Researcher: A tryptophan in an aspartate-rich loop marks this site on peptide deformylase from Roseobacteraceae.

The target sequence is: MAGVRSMIRTMREILTILEHPHPCLRTVCAPAKGEVNGLIRGMFDAMYRAPGRGLAAPQVGEPIRLFVMDPSWRDGLPDPRVFVNPEIVARQGHQVNEEACLSIPGTTRRLERARRVVLAYDGRNGRRQESFEGFVAAIVQHEVDHLDGVLILDHPQAA

The starting minibinder, 93 residues long, is: DRERELLLLVLREMLRLYREIQRLLDEGRVDEARRLFAETRALAAFALWNAWIVIGTPEAKEADRLADELDRRLKAIRRALGVSPDDADRGRI

Backbone model:
């Protein structure tokens, strides 16, 4: 039991979160292909250390369509998720959130997002679809924006 | 090969922990259950970043079975612990 957790810790990769205006943050990312295990691990480590609730691969210098998130770990309710080749296929409703970005320290923006999204992505057993609502839907839209080179600075401020 | 064996060990350990968390919840020991649940983060993340190594291998059926059971138990645990309200009202992403 403790040995398994120890083995996981020794498999660390250290990634640097790139900051605006780094050009990788403006790249329209290519599909992810091949093995991404080390990258995914490094992205989780970077996200948790920052700390953050989401991180997209271009933020660590990898311009591929991949993001990770854990919307509730800071509340003691970890829910780590990985999305390979994600695509938002439906948007419904409206909400306003204050958003910060790990790549733009010290800045927050009030943004309008869809309240609900349906996300398609590559799962272990083929292409999957999943619905997200509210705060988690806002995270998903934030991270998918990164894959298209879109930052919170690009959105109009909401009232 | 060795990574596939480790993945199955991680999935089985997660199942043991989720069963223990549910037992604590059944006994009304919510704070202990929450603390133990928070400790599962590293194992869950490991399982996710290694999910692709079993595709097309003999281990895939066992991994799928464990993953399905873990998902069902995870949902029950999160319901019992009271997942935080929509964090949109907190204003941070």
């Amino acid at each position: 039991m403790a040995g398994v957790r120890s083995m996981i810790r020794t498999m660390r990769e250290i990634l640097t979160i790139l900051e605006h205006p780094h050009p990788c943050l403006r790249t329209v990312c290519a599909p992810a292909k091949g093995e991404v295990n080390g990258l995914i691990r490094g992205m989780f480590d970077a996200m948790y250390r920052a700390p953050g609730r989401g991180l997209a691969a271009p933020q660590v210098g990898e311009p591929i369509r991949l993001f990770v998130m854990d919307p509730s770990w800071r509340d003691g309710l970890p829910d780590p998720r990985v999305f390979v080749n994600p695509e938002i296929v439906a948007r419904q409703g409206h909400q306003v959130n204050e958003e910060a970005c790990l790549s733009i320290p010290g800045t927050t923006r009030r943004l309008e997002r869809a309240r609900r999204v349906v996300l398609a992505y590559d799962g272990r057993n083929g292409r999957r679809q999943e619905s997200f609502e509210g705060f988690v839907a806002a995270i998903v839209q934030h991270e998918v924006d990164h894959l298209d080179g879109v930052l919170i600075l690009d959105h109009p401020q909401a009232a | 090969d060795r990574e596939r064996e480790l993945l199955l060990l991680v999935l089985r350990e997660m199942l043991r922990l989720y069963r223990e968390i549910q037992r604590l919840l059944d006994e009304g020991r919510v704070d202990e259950a929450r603390r133990l649940f928070a400790e599962t983060r590293a194992l869950a993340a490991f399982a996710l970043w290694n999910a692709w190594i079993v595709i097309g291998t003999p281990e895939a059926k066992e991994a799928d079975r464990l993953a399905d059971e873990l998902d069902r138990r995870l949902k029950a645990i999160r319901r019992a612990l009271g997942v935080s309200p929509d964090d949109a009202d907190r204003g941070r992403i």

How do they fit together?

Modeller: All structures and binding outcomes here are computed, and none is measured. The binder's second helix runs across target F44 and P80 to that tryptophan, W73. Its first helix meets the target's N-terminal region, while its third helix and tail reach the loop around W73.

Researcher: What does R78Y do in the binder's third helix?

Modeller: The calculation strongly disfavors it. The arginine hydrogen-bonds to target S72 and the L77 backbone and lies against D79. Tyrosine probably cannot reproduce that polar network, and the variant has no reliable pose. The starting design remains the parent.

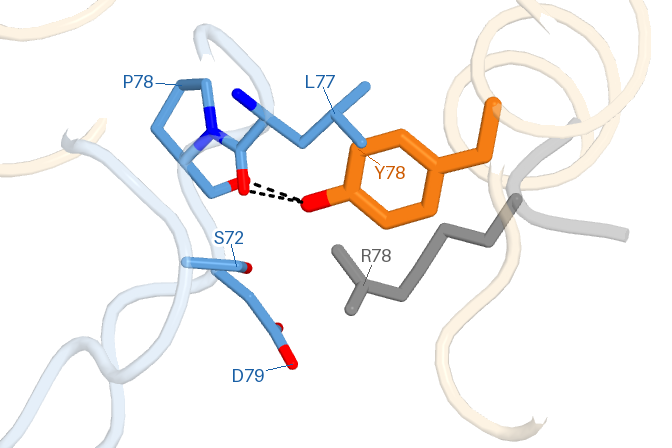
Binder R78Y near target S72, L77, P78 and D79, with the old side chain gray, the new one orange and target residues blue. Only one of the repeated predictions is pictured each time, with dashes for its possible hydrogen bonds; some don't hold up in repeat predictions, and the text doesn't count them.

Researcher: And L81Y, a turn further along?

Modeller: It is also heavily disfavored. Leucine makes a nonpolar contact with target L77, whereas the variant cannot be placed with confidence. A larger, hydroxyl-bearing ring may fit poorly there.

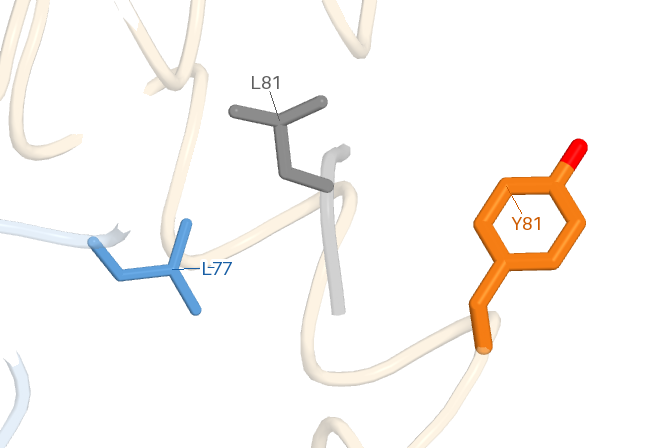
L81Y overlaid on the parent's pose, beside target L77.

Researcher: What about R90Y in the tail?

Modeller: The calculation disfavors it by a wide margin. Neutral tyrosine cannot keep the arginine's salt bridge to target D75, which may be why no convincing complex emerges.

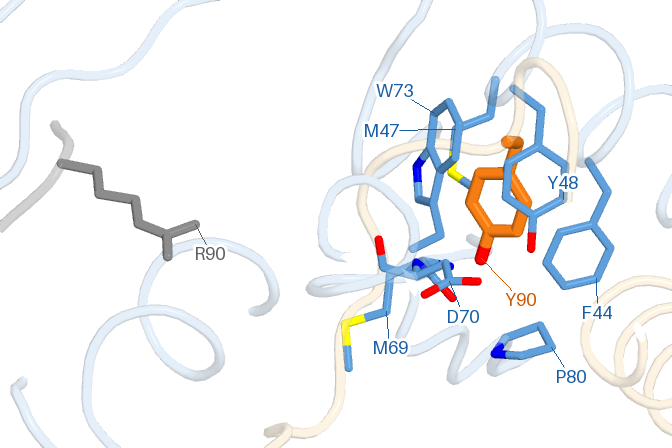
R90Y overlaid on the parent's pose, with target residues including F44, Y48 and W73.

Researcher: How does A45M fare in the second helix?

Modeller: It is disfavored, though less severely. Alanine rests against target F44. The methionine variant's placement is uncertain, so the contacts cannot tell us whether shape or flexibility is responsible.

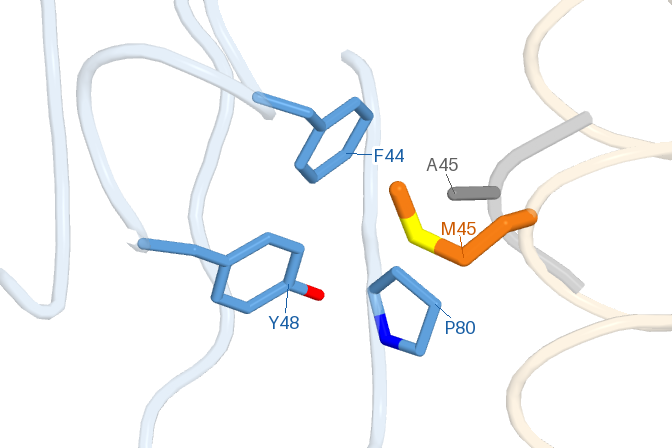
A45M with target F44, Y48 and P80.

Researcher: And L48F, on the same helix?

Modeller: That mutation is strongly disfavored. Leucine sits against target P80 and V82, and phenylalanine leaves no dependable pose. The space may be too tight for a rigid ring.

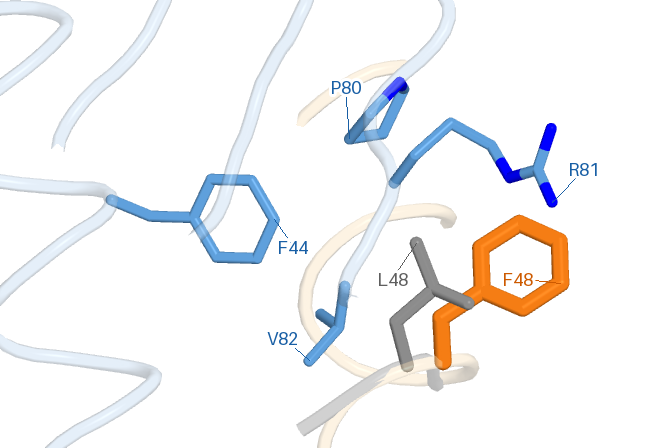
L48F overlaid on the parent's pose, near target F44, P80 and V82.

Researcher: What happens with R41K in the binder's second helix?

Modeller: The calculation disfavors it sharply. Arginine lies against target Y48, W73 and P78, while the lysine variant has no well-defined placement. Positive charge alone is apparently insufficient at this ring-lined patch.

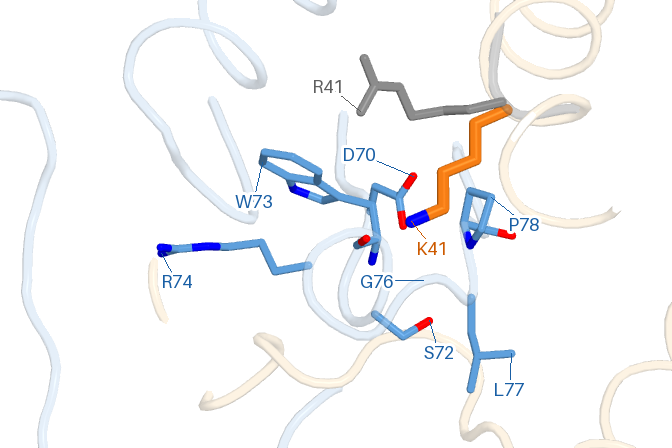
Binder R41K overlaid on the parent's pose, with target residues including D70, W73 and P78.

Researcher: And R41M?

Modeller: In this parent it is strongly disfavored too. Methionine offers a long, uncharged chain for the same target rings, yet no trustworthy pose results. The starting interface seems to depend on arginine here.

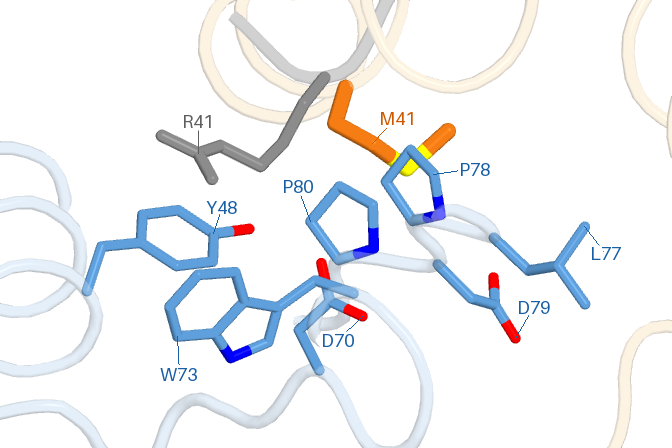
Binder R41M overlaid on the parent's pose, with target residues including Y48, W73 and P78.

Researcher: What does R16D do in the first helix?

Modeller: The calculation is indifferent, so the parent stays. Arginine only grazes target M1, and aspartate has no lasting partner, suggesting a peripheral position. Elsewhere, binder R92 gains contact with target T108, while binder R34 and I55 lose theirs with target D75 and R124.

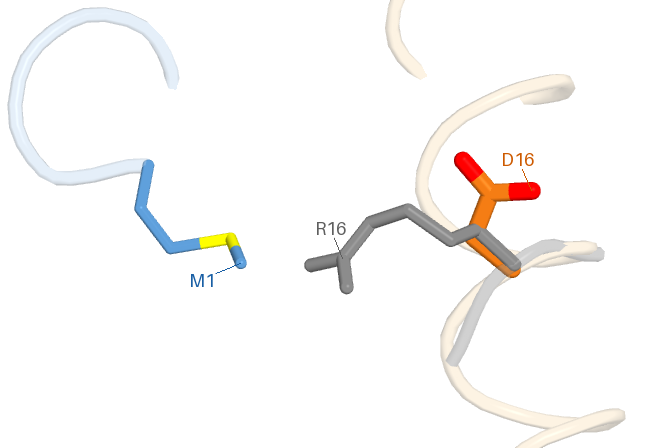
R16D beside target M1.

Researcher: How about W49L in the second helix?

Modeller: It is heavily disfavored. Tryptophan spans target M11, N37, I40 and R41, and the leucine variant cannot be positioned reliably. Its branched shape may suit that surface poorly, but the contacts do not settle the cause.

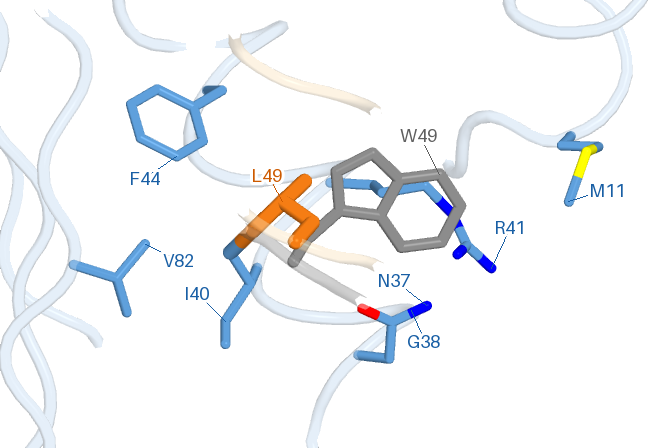
W49L with target residues including M11, N37, I40 and R41.

Researcher: And G91Y in the tail?

Modeller: The calculation strongly disfavors it. Glycine just brushes target E98 and E99, and with tyrosine the docking becomes uncertain. The tail may need glycine's small size or backbone freedom.

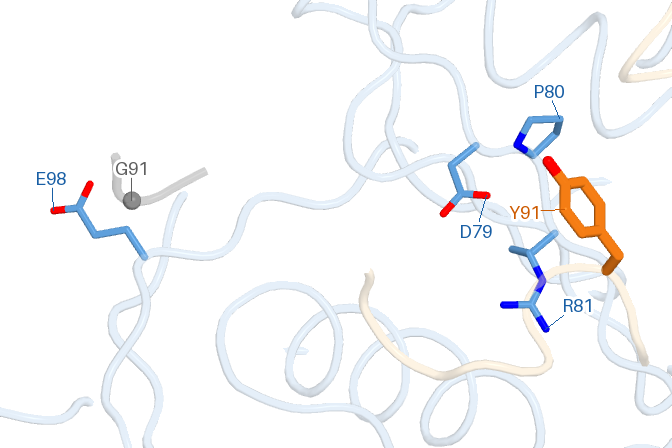
G91Y overlaid on the parent's pose, with target D79, P80, R81 and E98.

Researcher: What about L48S in the second helix?

Modeller: This variant is favored and becomes the parent. Where leucine presses on target P80 and V82, serine only skims them and F44. Binder E3 also gains a salt bridge to target R41. Taken with L48F, this suggests that less bulk lets the helix settle more comfortably.

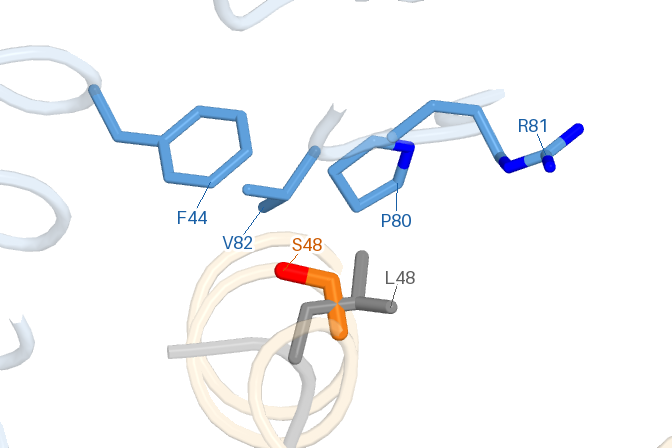
L48S with target F44, P80, R81 and V82.

Researcher: On that parent, what does A45L do?

Modeller: It comes out about level and is not kept. Leucine retains alanine's contacts with target F44 and P80 and adds Y48, while binder S48 gains a hydrogen bond to the target's P80 backbone. However, the first helix loses its salt bridge to target R41 and its contacts with M11, so the changes may cancel.

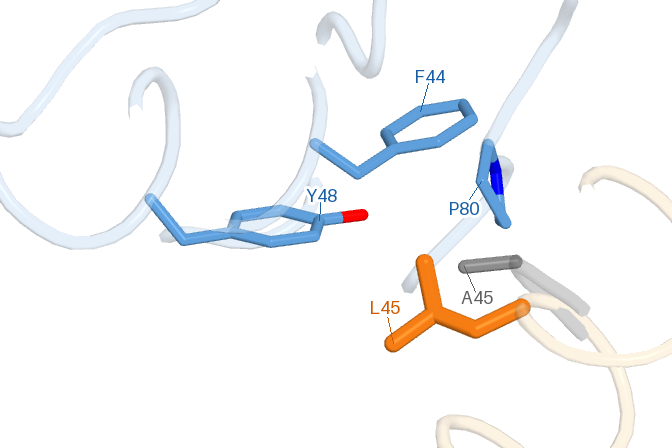
A45L with target F44, Y48 and P80.

Researcher: And A38I, earlier in that helix?

Modeller: The calculation disfavors it greatly. Alanine fits against target G76, whereas isoleucine hardly reaches L77, and the binder shifts. Binder R41 gains a salt bridge to target D79, but the first helix loses contacts with target M11 and R41. A branched side chain probably prevents close approach to the loop.

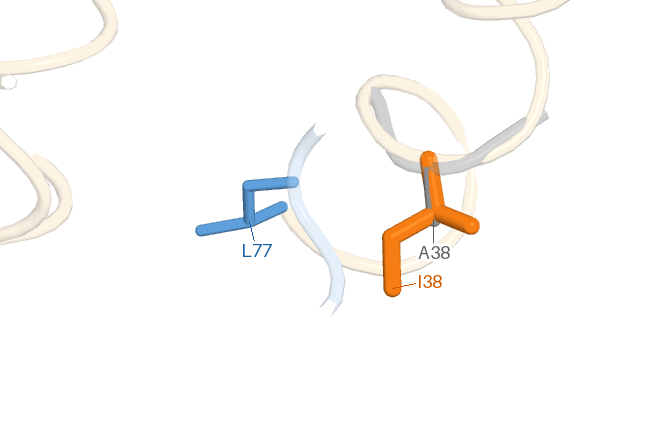
A38I beside target L77, with the parent overlaid on the variant's pose.

Researcher: How does L74K fare in the third helix?

Modeller: It is strongly favored and joins L48S in the parent. Leucine has no stable target partner, but lysine forms a salt bridge with target D79. Complementing the acidic loop's charge likely explains the gain in predicted binding.

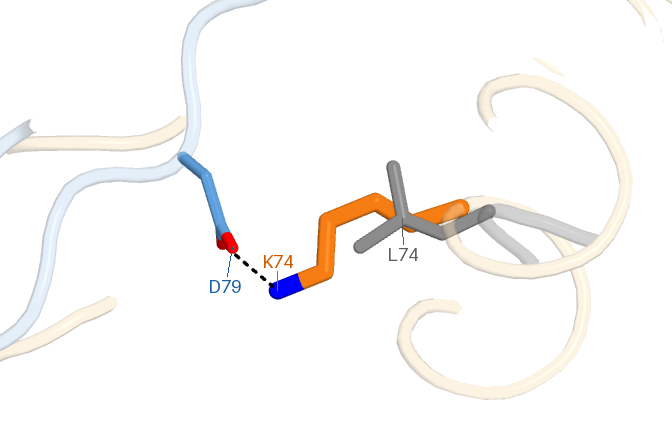
L74K beside target D79.

Researcher: What about binder R41P?

Modeller: That is sharply disfavored. Proline still touches target Y48 and P78 but loses W73, although binder F46 gains contact with target R41. Proline's short reach and tendency to disrupt helices could both contribute.

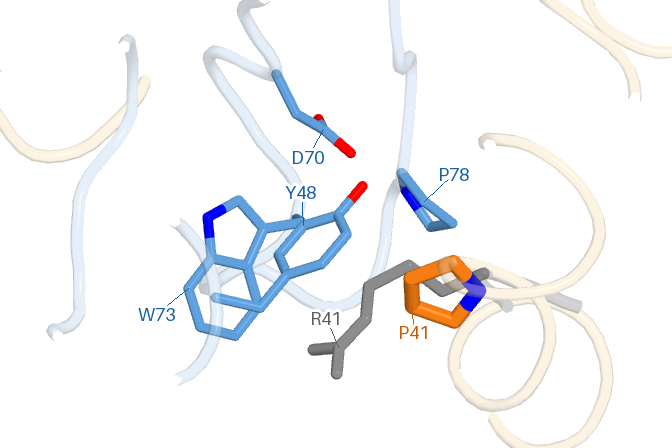
Binder R41P with target Y48, D70, W73 and P78.

Researcher: And W49A?

Modeller: The calculation favors it, and it is carried forward. In the parent, tryptophan touches target N37 and I40, whereas alanine nestles against I40, R41 and F44. Binder F46 now meets target R41, and binder S48 contacts target F44 and hydrogen-bonds to the P80 backbone. A methyl group may permit closer seating than tryptophan or leucine, though W49L belongs to a different parent.

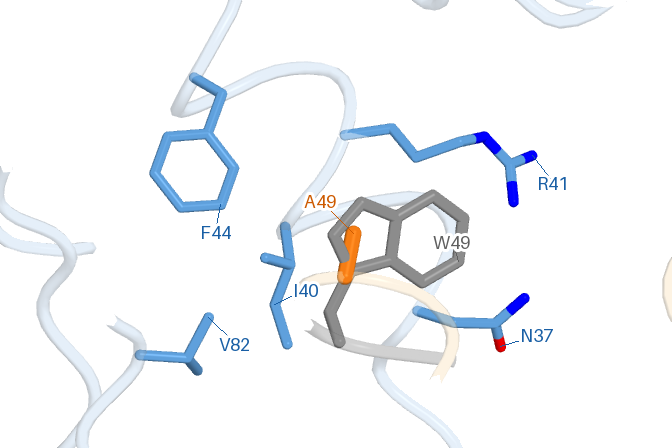
W49A with target N37, I40, R41, F44 and V82.

Researcher: What does binder R41M do in this parent?

Modeller: It makes little difference, so arginine stays. Methionine covers the same target residues, Y48, W73 and P78. Given its earlier result, the accumulated mutations may make the interface less dependent on arginine, provided the side chain still reaches those rings.

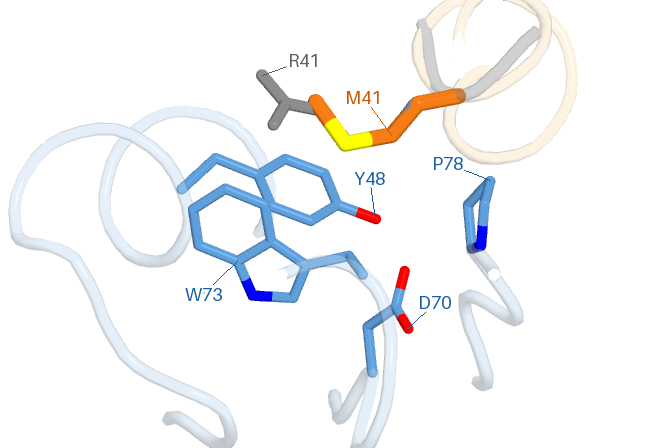
Binder R41M with target Y48, D70, W73 and P78.

Researcher: And A51E in the second helix?

Modeller: It is neither favored nor disfavored, and is not retained. Alanine scarcely meets target R124, while glutamate forms a salt bridge with it. Binder D64 already pairs with that arginine, so another acid may add little.

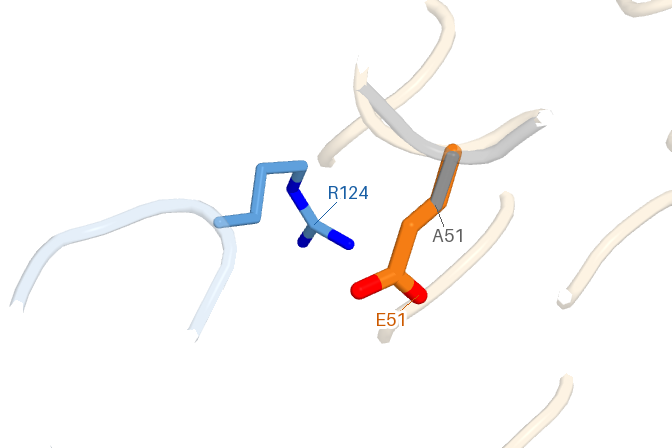
A51E beside target R124.

Researcher: Which design comes out best overall?

Modeller: L48S+W49A+L74K, which the calculation strongly favors over the start and places with confidence.

Its sequence is: DRERELLLLVLREMLRLYREIQRLLDEGRVDEARRLFAETRALAAFASANAWIVIGTPEAKEADRLADELDRRKKAIRRALGVSPDDADRGRI

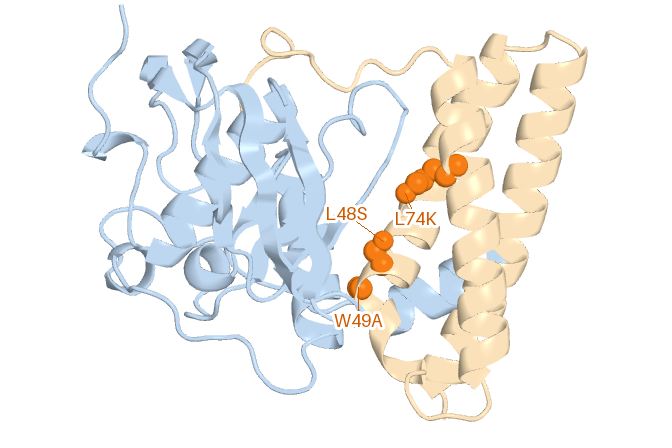
The whole complex, with the target pale blue, the binder pale orange and the L48S+W49A+L74K side chains as orange spheres.

Researcher: What does this target want from a binder?

Modeller: The predictions favor positive side chains around its acidic loop: binder K74 for target D79, R90 for D75, and R78 for hydrogen bonds to S72 and the L77 backbone. Binder position 41 needs reach across target Y48, W73 and P78. Arginine serves throughout, while methionine matches it only in the best design.

Facing target I40, F44 and P80, they favor small residues, serine at binder position 48 and alanine at 49. Alanine also suits 38 and suffices at 45, with leucine preferred at 81 and glycine at 91. Binder F46 and W52 supply further modelled packing, though no variant tests them.

They argue against tyrosine at binder positions 78, 81, 90 and 91, added bulk at 38 and 48, and lysine or proline at 41. Methionine at 45 and leucine at 49 are also disfavored, at least in the starting design. An extra contact alone, as with A45L or A51E, need not improve predicted binding.